Scientist: The target is the bacterial plasmid maintenance system killer protein.

Target sequence: MIINFKCKETEKVFKGEHSKKFSPDVAKTGKRKLDMLHASYKEQDLRVPPANRFEKLQGDLKGFYSIRINDQFRLIFQFRDGNAYNAYIDDYHK

Starting minibinder sequence: QYEDFEEYAEEYESYEATPEEIRQYISKMELSLEKGDTDRVRYHIFQMEVLIYAHRDKELSDEQRELLEEGAGLIARALAKLEEQQ

The predicted pose of the binder on its target:
Amino acid sequence: MIINFKCKETEKVFKGEHSKKFSPDVAKTGKRKLDMLHASYKEQDLRVPPANRFEKLQGDLKGFYSIRINDQFRLIFQFRDGNAYNAYIDDYHK
Amino acid sequence: QYEDFEEYAEEYESYEATPEEIRQYISKMELSLEKGDTDRVRYHIFQMEVLIYAHRDKELSDEQRELLEEGAGLIARALAKLEEQQ
Repeated sequence: MIINFKCKETEKVFKGEHSKKFSPDVAKTGKRKLDMLHASYKEQDLRVPPANRFEKLQGDLKGFYSIRINDQFRLIFQFRDGNAYNAYIDDYHK
Repeated sequence: QYEDFEEYAEEYESYEATPEEIRQYISKMELSLEKGDTDRVRYHIFQMEVLIYAHRDKELSDEQRELLEEGAGLIARALAKLEEQQ
């Protein structure tokens, strides 16, 4: 279950509300990934489908995970004891 | 019930779930029913529907086919339980 968000615009996406920060396409896919995260019981649940590109992050984001929204954006979050914390959508250039 | 699934299923088109992975999807739906979280139940029903749709044209082993059929049966039971909770 998602307990909280790092940014208000990500919370709006989860609620299906309009976000000034994210395009309609990013918001649509982002909501789908947030719903998947909200329904997850453990972080390993996010390994499927493979298109999630599930990743345990390093460095300054140690303890965070990410899943892909598209080629530009990822959903980033912490996960412990069946809950997700500090969830946010962030720009990731590849 | 495959309306609009094609857009969601795109991420699954190259994915062939192993029997163990199909069992994980079944177990998550069962767990959501046990916990009584209506929103999670609806999500796991949808997820199982996408999985079944994505495997509609794949050549499956007997075990994969049987597990996907079990998943479909569980969808029917989960939907009935949601109606009781309205």

All structures and binding effects here are computed predictions, not measurements.

The first mutant combines E7D, E11D, E21G and K28F. What happens?

Colleague: On binder helix 1, E7 forms a salt bridge with target K28, and E11 with target R32 and K33. On helix 2, E21 grazes target V48, while binder K28 lies against target Y41 and D45. Predicted affinity decreases, so the starting design remains the reference. Both aspartates keep the bridges, but G21 makes no steady contact and F28 loses Y41, which may contribute.

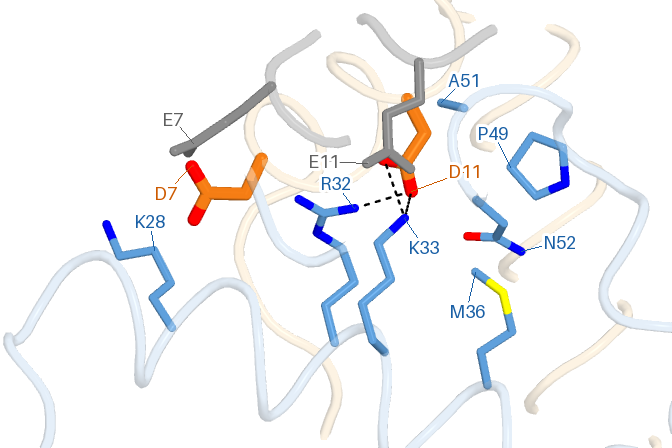
E11D and E7D near target K28, R32 and K33, with old side chains gray, new ones orange and target residues blue. These views use one predicted model apiece and draw its polar contacts as dashes; the text counts only contacts that most of the models share.

Scientist: What about Y25F, L31R and Y43F?

Colleague: On helix 2, Y25 touches target V48 and L31 touches target Y41. Y43, on helix 3, covers target D35, M36 and A39. This mutant comes out ahead in the prediction and becomes the reference. All the new residues keep the same partners, so the contacts don't explain the gain.

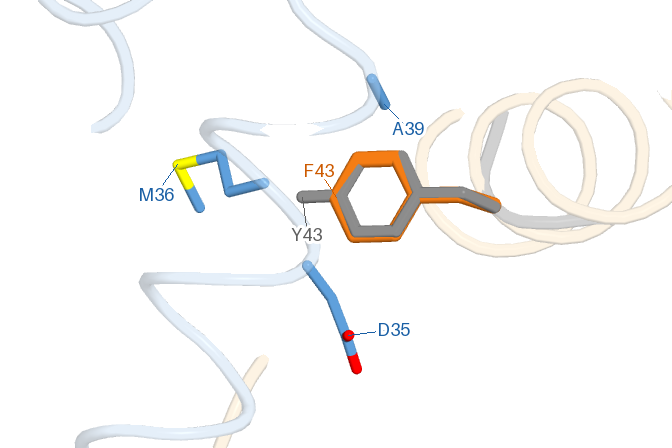
Y43F beside target D35, M36 and A39.

Scientist: And K28R alone?

Colleague: Binder K28 rests against target Y41 and D45. The mutation is predicted to be neutral, and lysine stays. Arginine keeps both contacts and forms a salt bridge with D45, but lysine may already supply much of that attraction.

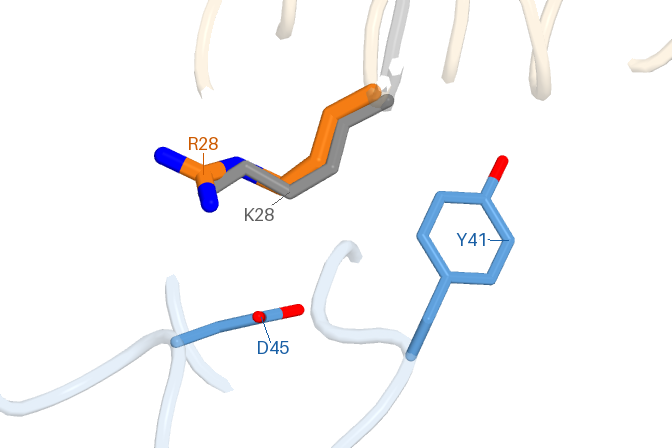
K28R beside target Y41 and D45.

Scientist: What does K35E do?

Colleague: K35, on helix 2, only brushes target Y41. The charge reversal is expected to help and joins the reference. E35 lies against Y41 and hydrogen-bonds to it, plausibly because a carboxylate is a good acceptor for the tyrosine hydroxyl. Binder Y12 also picks up target V48.

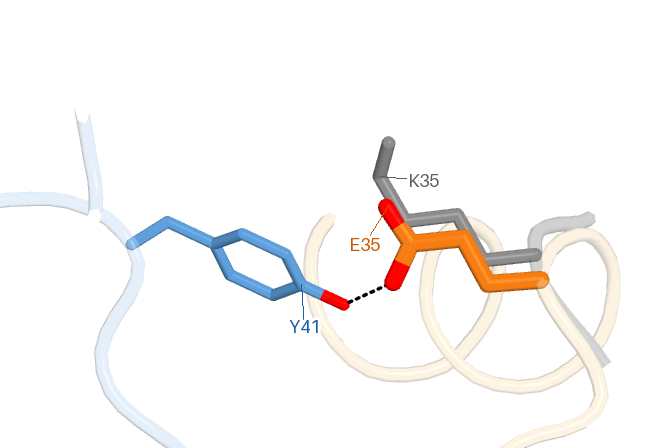
K35E beside target Y41.

Scientist: How do Q1H, E11I and Y12D fare?

Colleague: The binder's N-terminal Q1 has no steady partner. E11 pairs with target K33 and touches P49 and A51, while its helix 1 neighbor Y12 covers target V48 and P49. Predicted affinity decreases sharply. The binder shifts and H1 hydrogen-bonds to target D35, but I11 merely grazes target P50 and D12 has no lasting contact. Losing both a charge pair and aromatic packing probably outweighs the new bond.

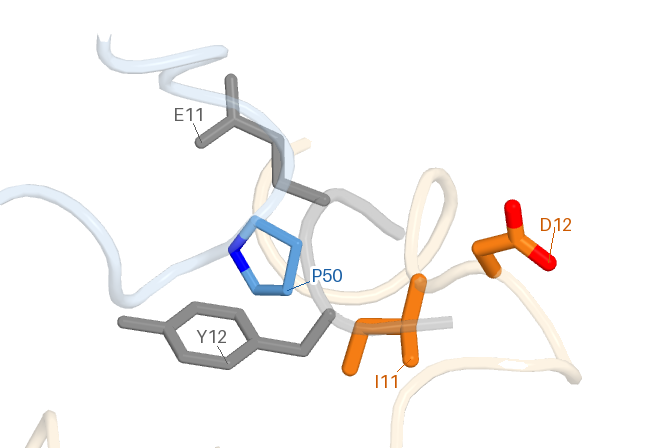
E11I and Y12D near target P50, with the old binder laid onto the new pose.

Scientist: What about F25N, R40K and H44M?

Colleague: F25 touches target V48. On helix 3, R40 contacts target M1, H38, A39 and Y41 and bonds to the H38 backbone, while H44 bonds to the A39 backbone. The combination is predicted to be deleterious. N25 lets go of V48 and both backbone hydrogen bonds disappear, any of which could account for it.

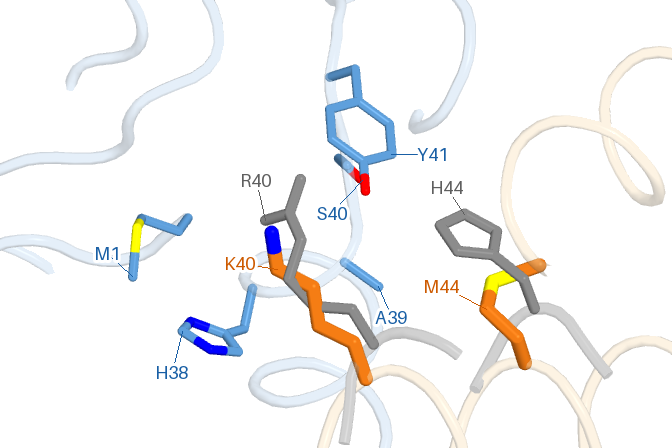
R40K and H44M near target H38, A39 and Y41.

Scientist: And R40Q by itself?

Colleague: It replaces that same arginine, spread across target M1, H38, A39 and Y41. This is expected to hurt badly. Glutamine keeps the H38 backbone bond and the A39 contact but loses M1 and Y41, and binder E35 loses its bond to Y41. A backbone bond alone seems insufficient, and arginine's reach and flat, charged end probably matter.

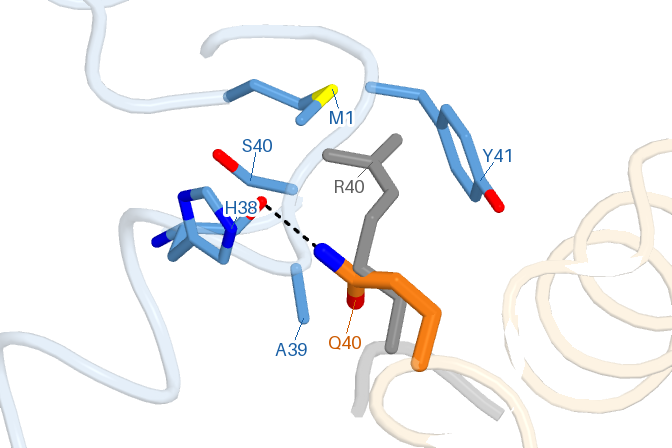
R40Q near target M1, H38, A39 and Y41.

Scientist: What comes of K28H, R31K, H44W and Q47M?

Colleague: Binder K28 forms a salt bridge with target D45 in this reference and, like R31, touches target Y41. H44 bonds to the target A39 backbone, and Q47, on helix 3, skims target V48. Predicted affinity is about unchanged, so the reference stands. H28 hydrogen-bonds to D45, K31 keeps Y41 and W44 keeps the backbone bond, while M47 has no steady partner. Elsewhere, binder E11 gains a bridge to target R32 and binder R40 loses target M1 and H38, so gains and losses may cancel.

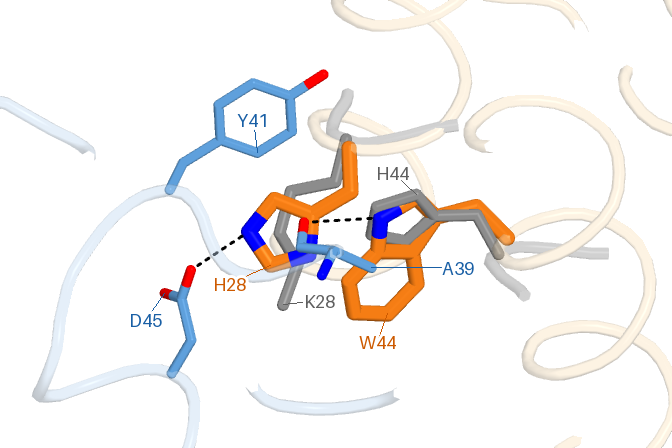
K28H and H44W near target A39, Y41 and D45.

Scientist: How about Y2I, E11R, Y12H and R31Y?

Colleague: Y2, on helix 1, has no steady contact. E11 pairs with target K33, Y12 covers target V48 and P49, and R31 meets target Y41. The mutant comes out far behind in the prediction. It has no reliable placement, so new contacts can't be read, though R11 would plausibly be repelled by target R32 and K33.

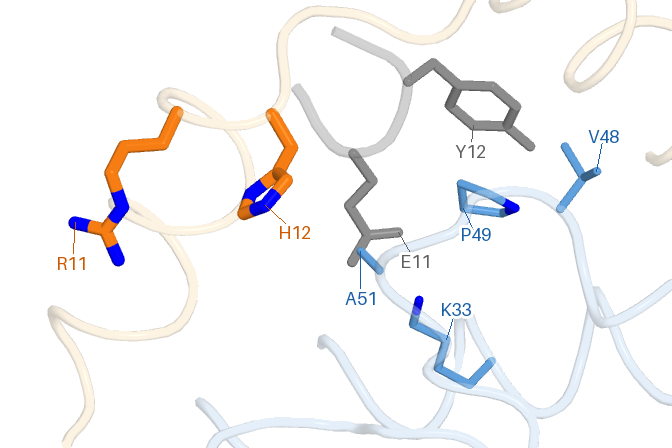
E11R and Y12H near target K33, V48 and P49, with the mutant laid onto the earlier design's pose.

Scientist: And E7K, Y15R, K28E and F43N?

Colleague: E7 bridges to target K28 and R32, and loop residue Y15 covers target V48 and P50. Binder K28 pairs with target D45, and F43 sits on target D35, M36 and A39. These mutations are predicted to be strongly deleterious. The binder docks differently, those salt bridges vanish, N43 loses contact and R15 approaches the like-charged target R53. Mismatched charges and the missing rings are likely causes.

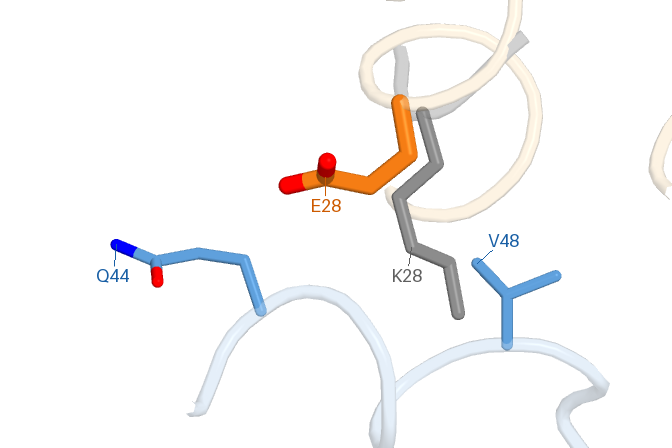
K28E near target Q44 and V48, with the old binder laid onto the new pose.

Scientist: What do E7S, R31W and F43Y do?

Colleague: E7 pairs with target K28 and R32, R31 touches target Y41, and F43 covers the patch around target M36. Predicted affinity decreases steeply. S7 touches R32 without a salt bridge, while W31 and Y43 keep the same partners. Binder Y8, Y12 and K28 lose packing against target M36, V48 and D45, respectively, suggesting a generally poorer fit.

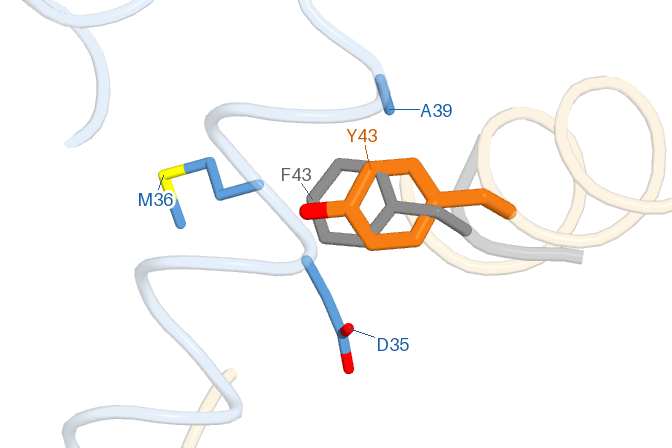
F43Y beside target D35, M36 and A39.

Scientist: What about D4V, E7A, G36K and H44W?

Colleague: On helix 1, D4 and E7 both bridge to target K28 and R32. Loop residue G36 has no steady contact, and H44 bonds to the target A39 backbone. Predicted affinity increases, making this the reference. V4 grazes R32, A7 rests against it, K36 stays free and W44 preserves the backbone bond. Binder Y8 gains a bond to the R32 backbone, and E11 a salt bridge to its side chain. Helix 1 may sit better, but no single mutation can take the credit.

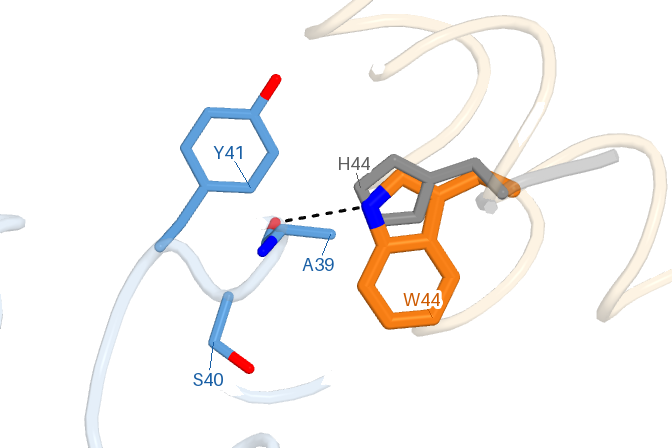
H44W near target A39, S40 and Y41.

Scientist: How do E11D, K28R, R40K and R42A fare?

Colleague: E11 pairs with target R32 and K33, and binder K28 with target D45. R40 now bonds to the backbone of target A39 and S40, while R42, also on helix 3, has no steady partner. The set is expected to hurt. D11 and R28 keep the bridges, but K40 loses the backbone bonds and binder E35 loses target Y41. Lysine probably cannot reproduce arginine's hydrogen-bond geometry.

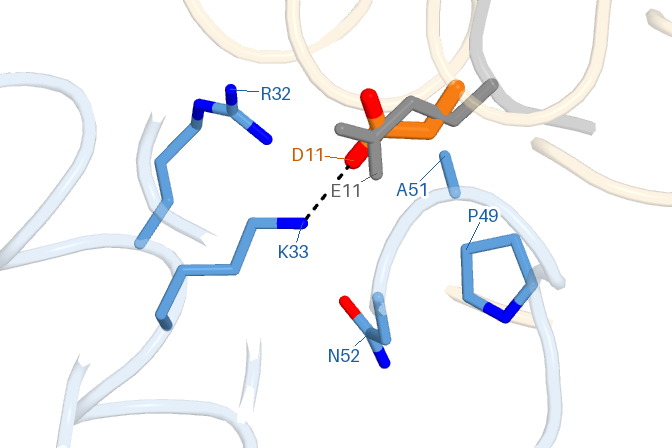
E11D near target R32, K33, P49 and A51.

Scientist: And E3D, Y12L, R40Q and W44F?

Colleague: E3, on helix 1, bridges to target K28, Y12 touches target P49, and R40 and W44 hold the target backbone around A39. This mutant falls far behind in the prediction, and its position on the target is uncertain. R40Q was already unfavorable alone, and phenylalanine lacks tryptophan's NH donor, so a weakened helix 3 anchor is plausible.

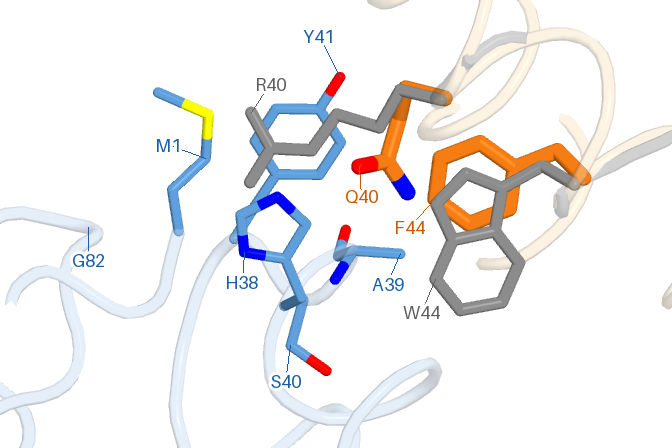
R40Q and W44F near target A39, S40 and Y41, with the mutant laid onto the earlier design's pose.

Scientist: What does A7Y do alone?

Colleague: A7 rests against target R32. The mutation is predicted to be highly deleterious. Tyrosine reaches target K28 and hydrogen-bonds to target T29, but binder E3 loses its salt bridge, and Y8 loses its R32 backbone bond and its contact with target M36. The bulky ring seems to unseat its neighbors.

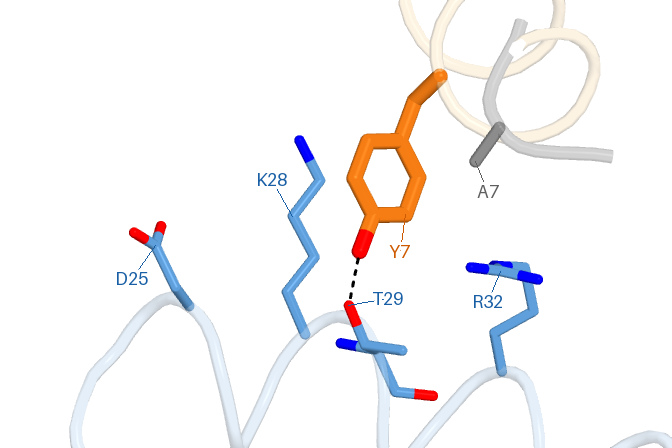
A7Y near target K28, T29 and R32.

Scientist: How about A7G, R31K, Q47M and I52A?

Colleague: A7 touches target R32, R31 touches target Y41, and Q47 grazes target M36. I52, on helix 3, has no steady target contact. The mutant comes out behind in the prediction. G7 bonds to R32 through its backbone, K31 keeps Y41, and M47 and A52 have no partners. The contacts explain little, though glycine and the smaller A52 might destabilize the binder's fold.

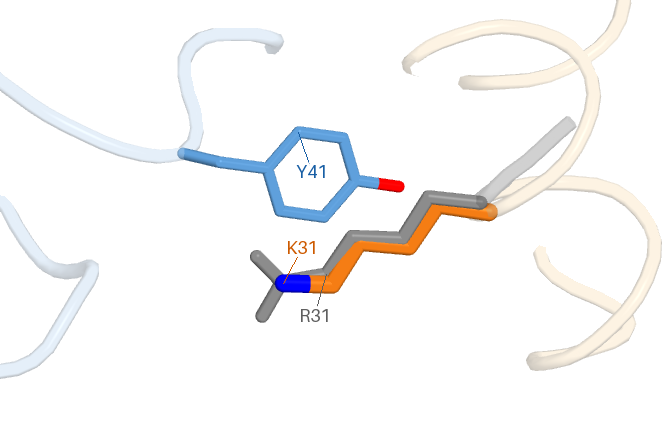
R31K beside target Y41.

Scientist: And Q24W, F25L, K28I and E35L?

Colleague: All lie on helix 2. Q24 brushes target K42, F25 touches target V48, K28 bridges to target D45, and E35 bonds to target Y41. Predicted affinity decreases. W24 gains target R47 and V48, but L25 loses contact, and I28 and L35 touch D45 and Y41 without polar bonds. The added nonpolar surface apparently doesn't repay those losses.

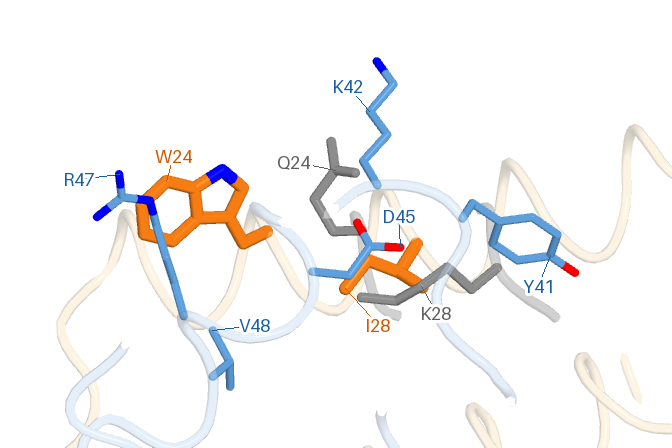
K28I and Q24W near target Y41, D45, R47 and V48.

Scientist: Which design is best overall?

Colleague: The one carrying D4V, E7A, Y25F, L31R, K35E, G36K, Y43F and H44W. It comes out far ahead of the start in the prediction, with a confidently modelled interface.

Final sequence: QYEVFEAYAEEYESYEATPEEIRQFISKMERSLEEKDTDRVRFWIFQMEVLIYAHRDKELSDEQRELLEEGAGLIARALAKLEEQQ

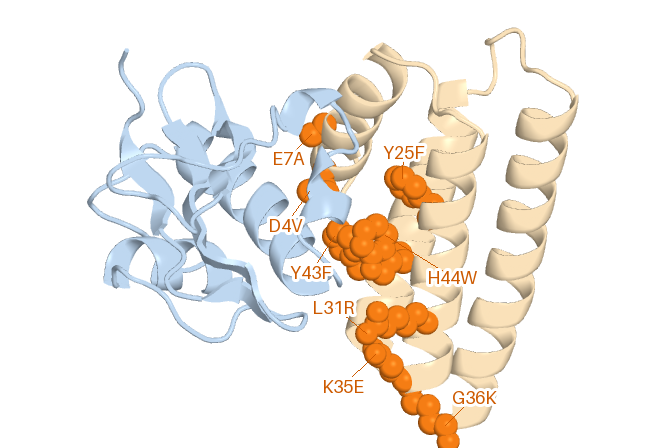
The final complex, with the target pale blue, the binder pale orange and side chains that differ from the start as orange spheres.

Scientist: So what does this target want from a binder?

Colleague: On helix 1, the predictions favor acidic residues at 3 and 11 facing target K28, R32 and K33, with a small alanine at 7. Aromatic rings at binder positions 8 and 43 cover the area around target M36, and those at 12, 15 and 25 cover the nonpolar stretch from target V48 to P50.

On helix 2, they favor lysine or arginine at 28 for target D45 and glutamate at 35 for target Y41, which binder R31 and the S32 backbone also engage. On helix 3, they favor arginine at 40 and a ring with an NH donor at 44, both bonding to the target backbone around A39.

The clearest things to avoid are glutamine at 40 and a bulky tyrosine at 7. Less directly, the combined mutants argue against reversing paired charges, removing the aromatic rings or trading polar bonds for nonpolar bulk.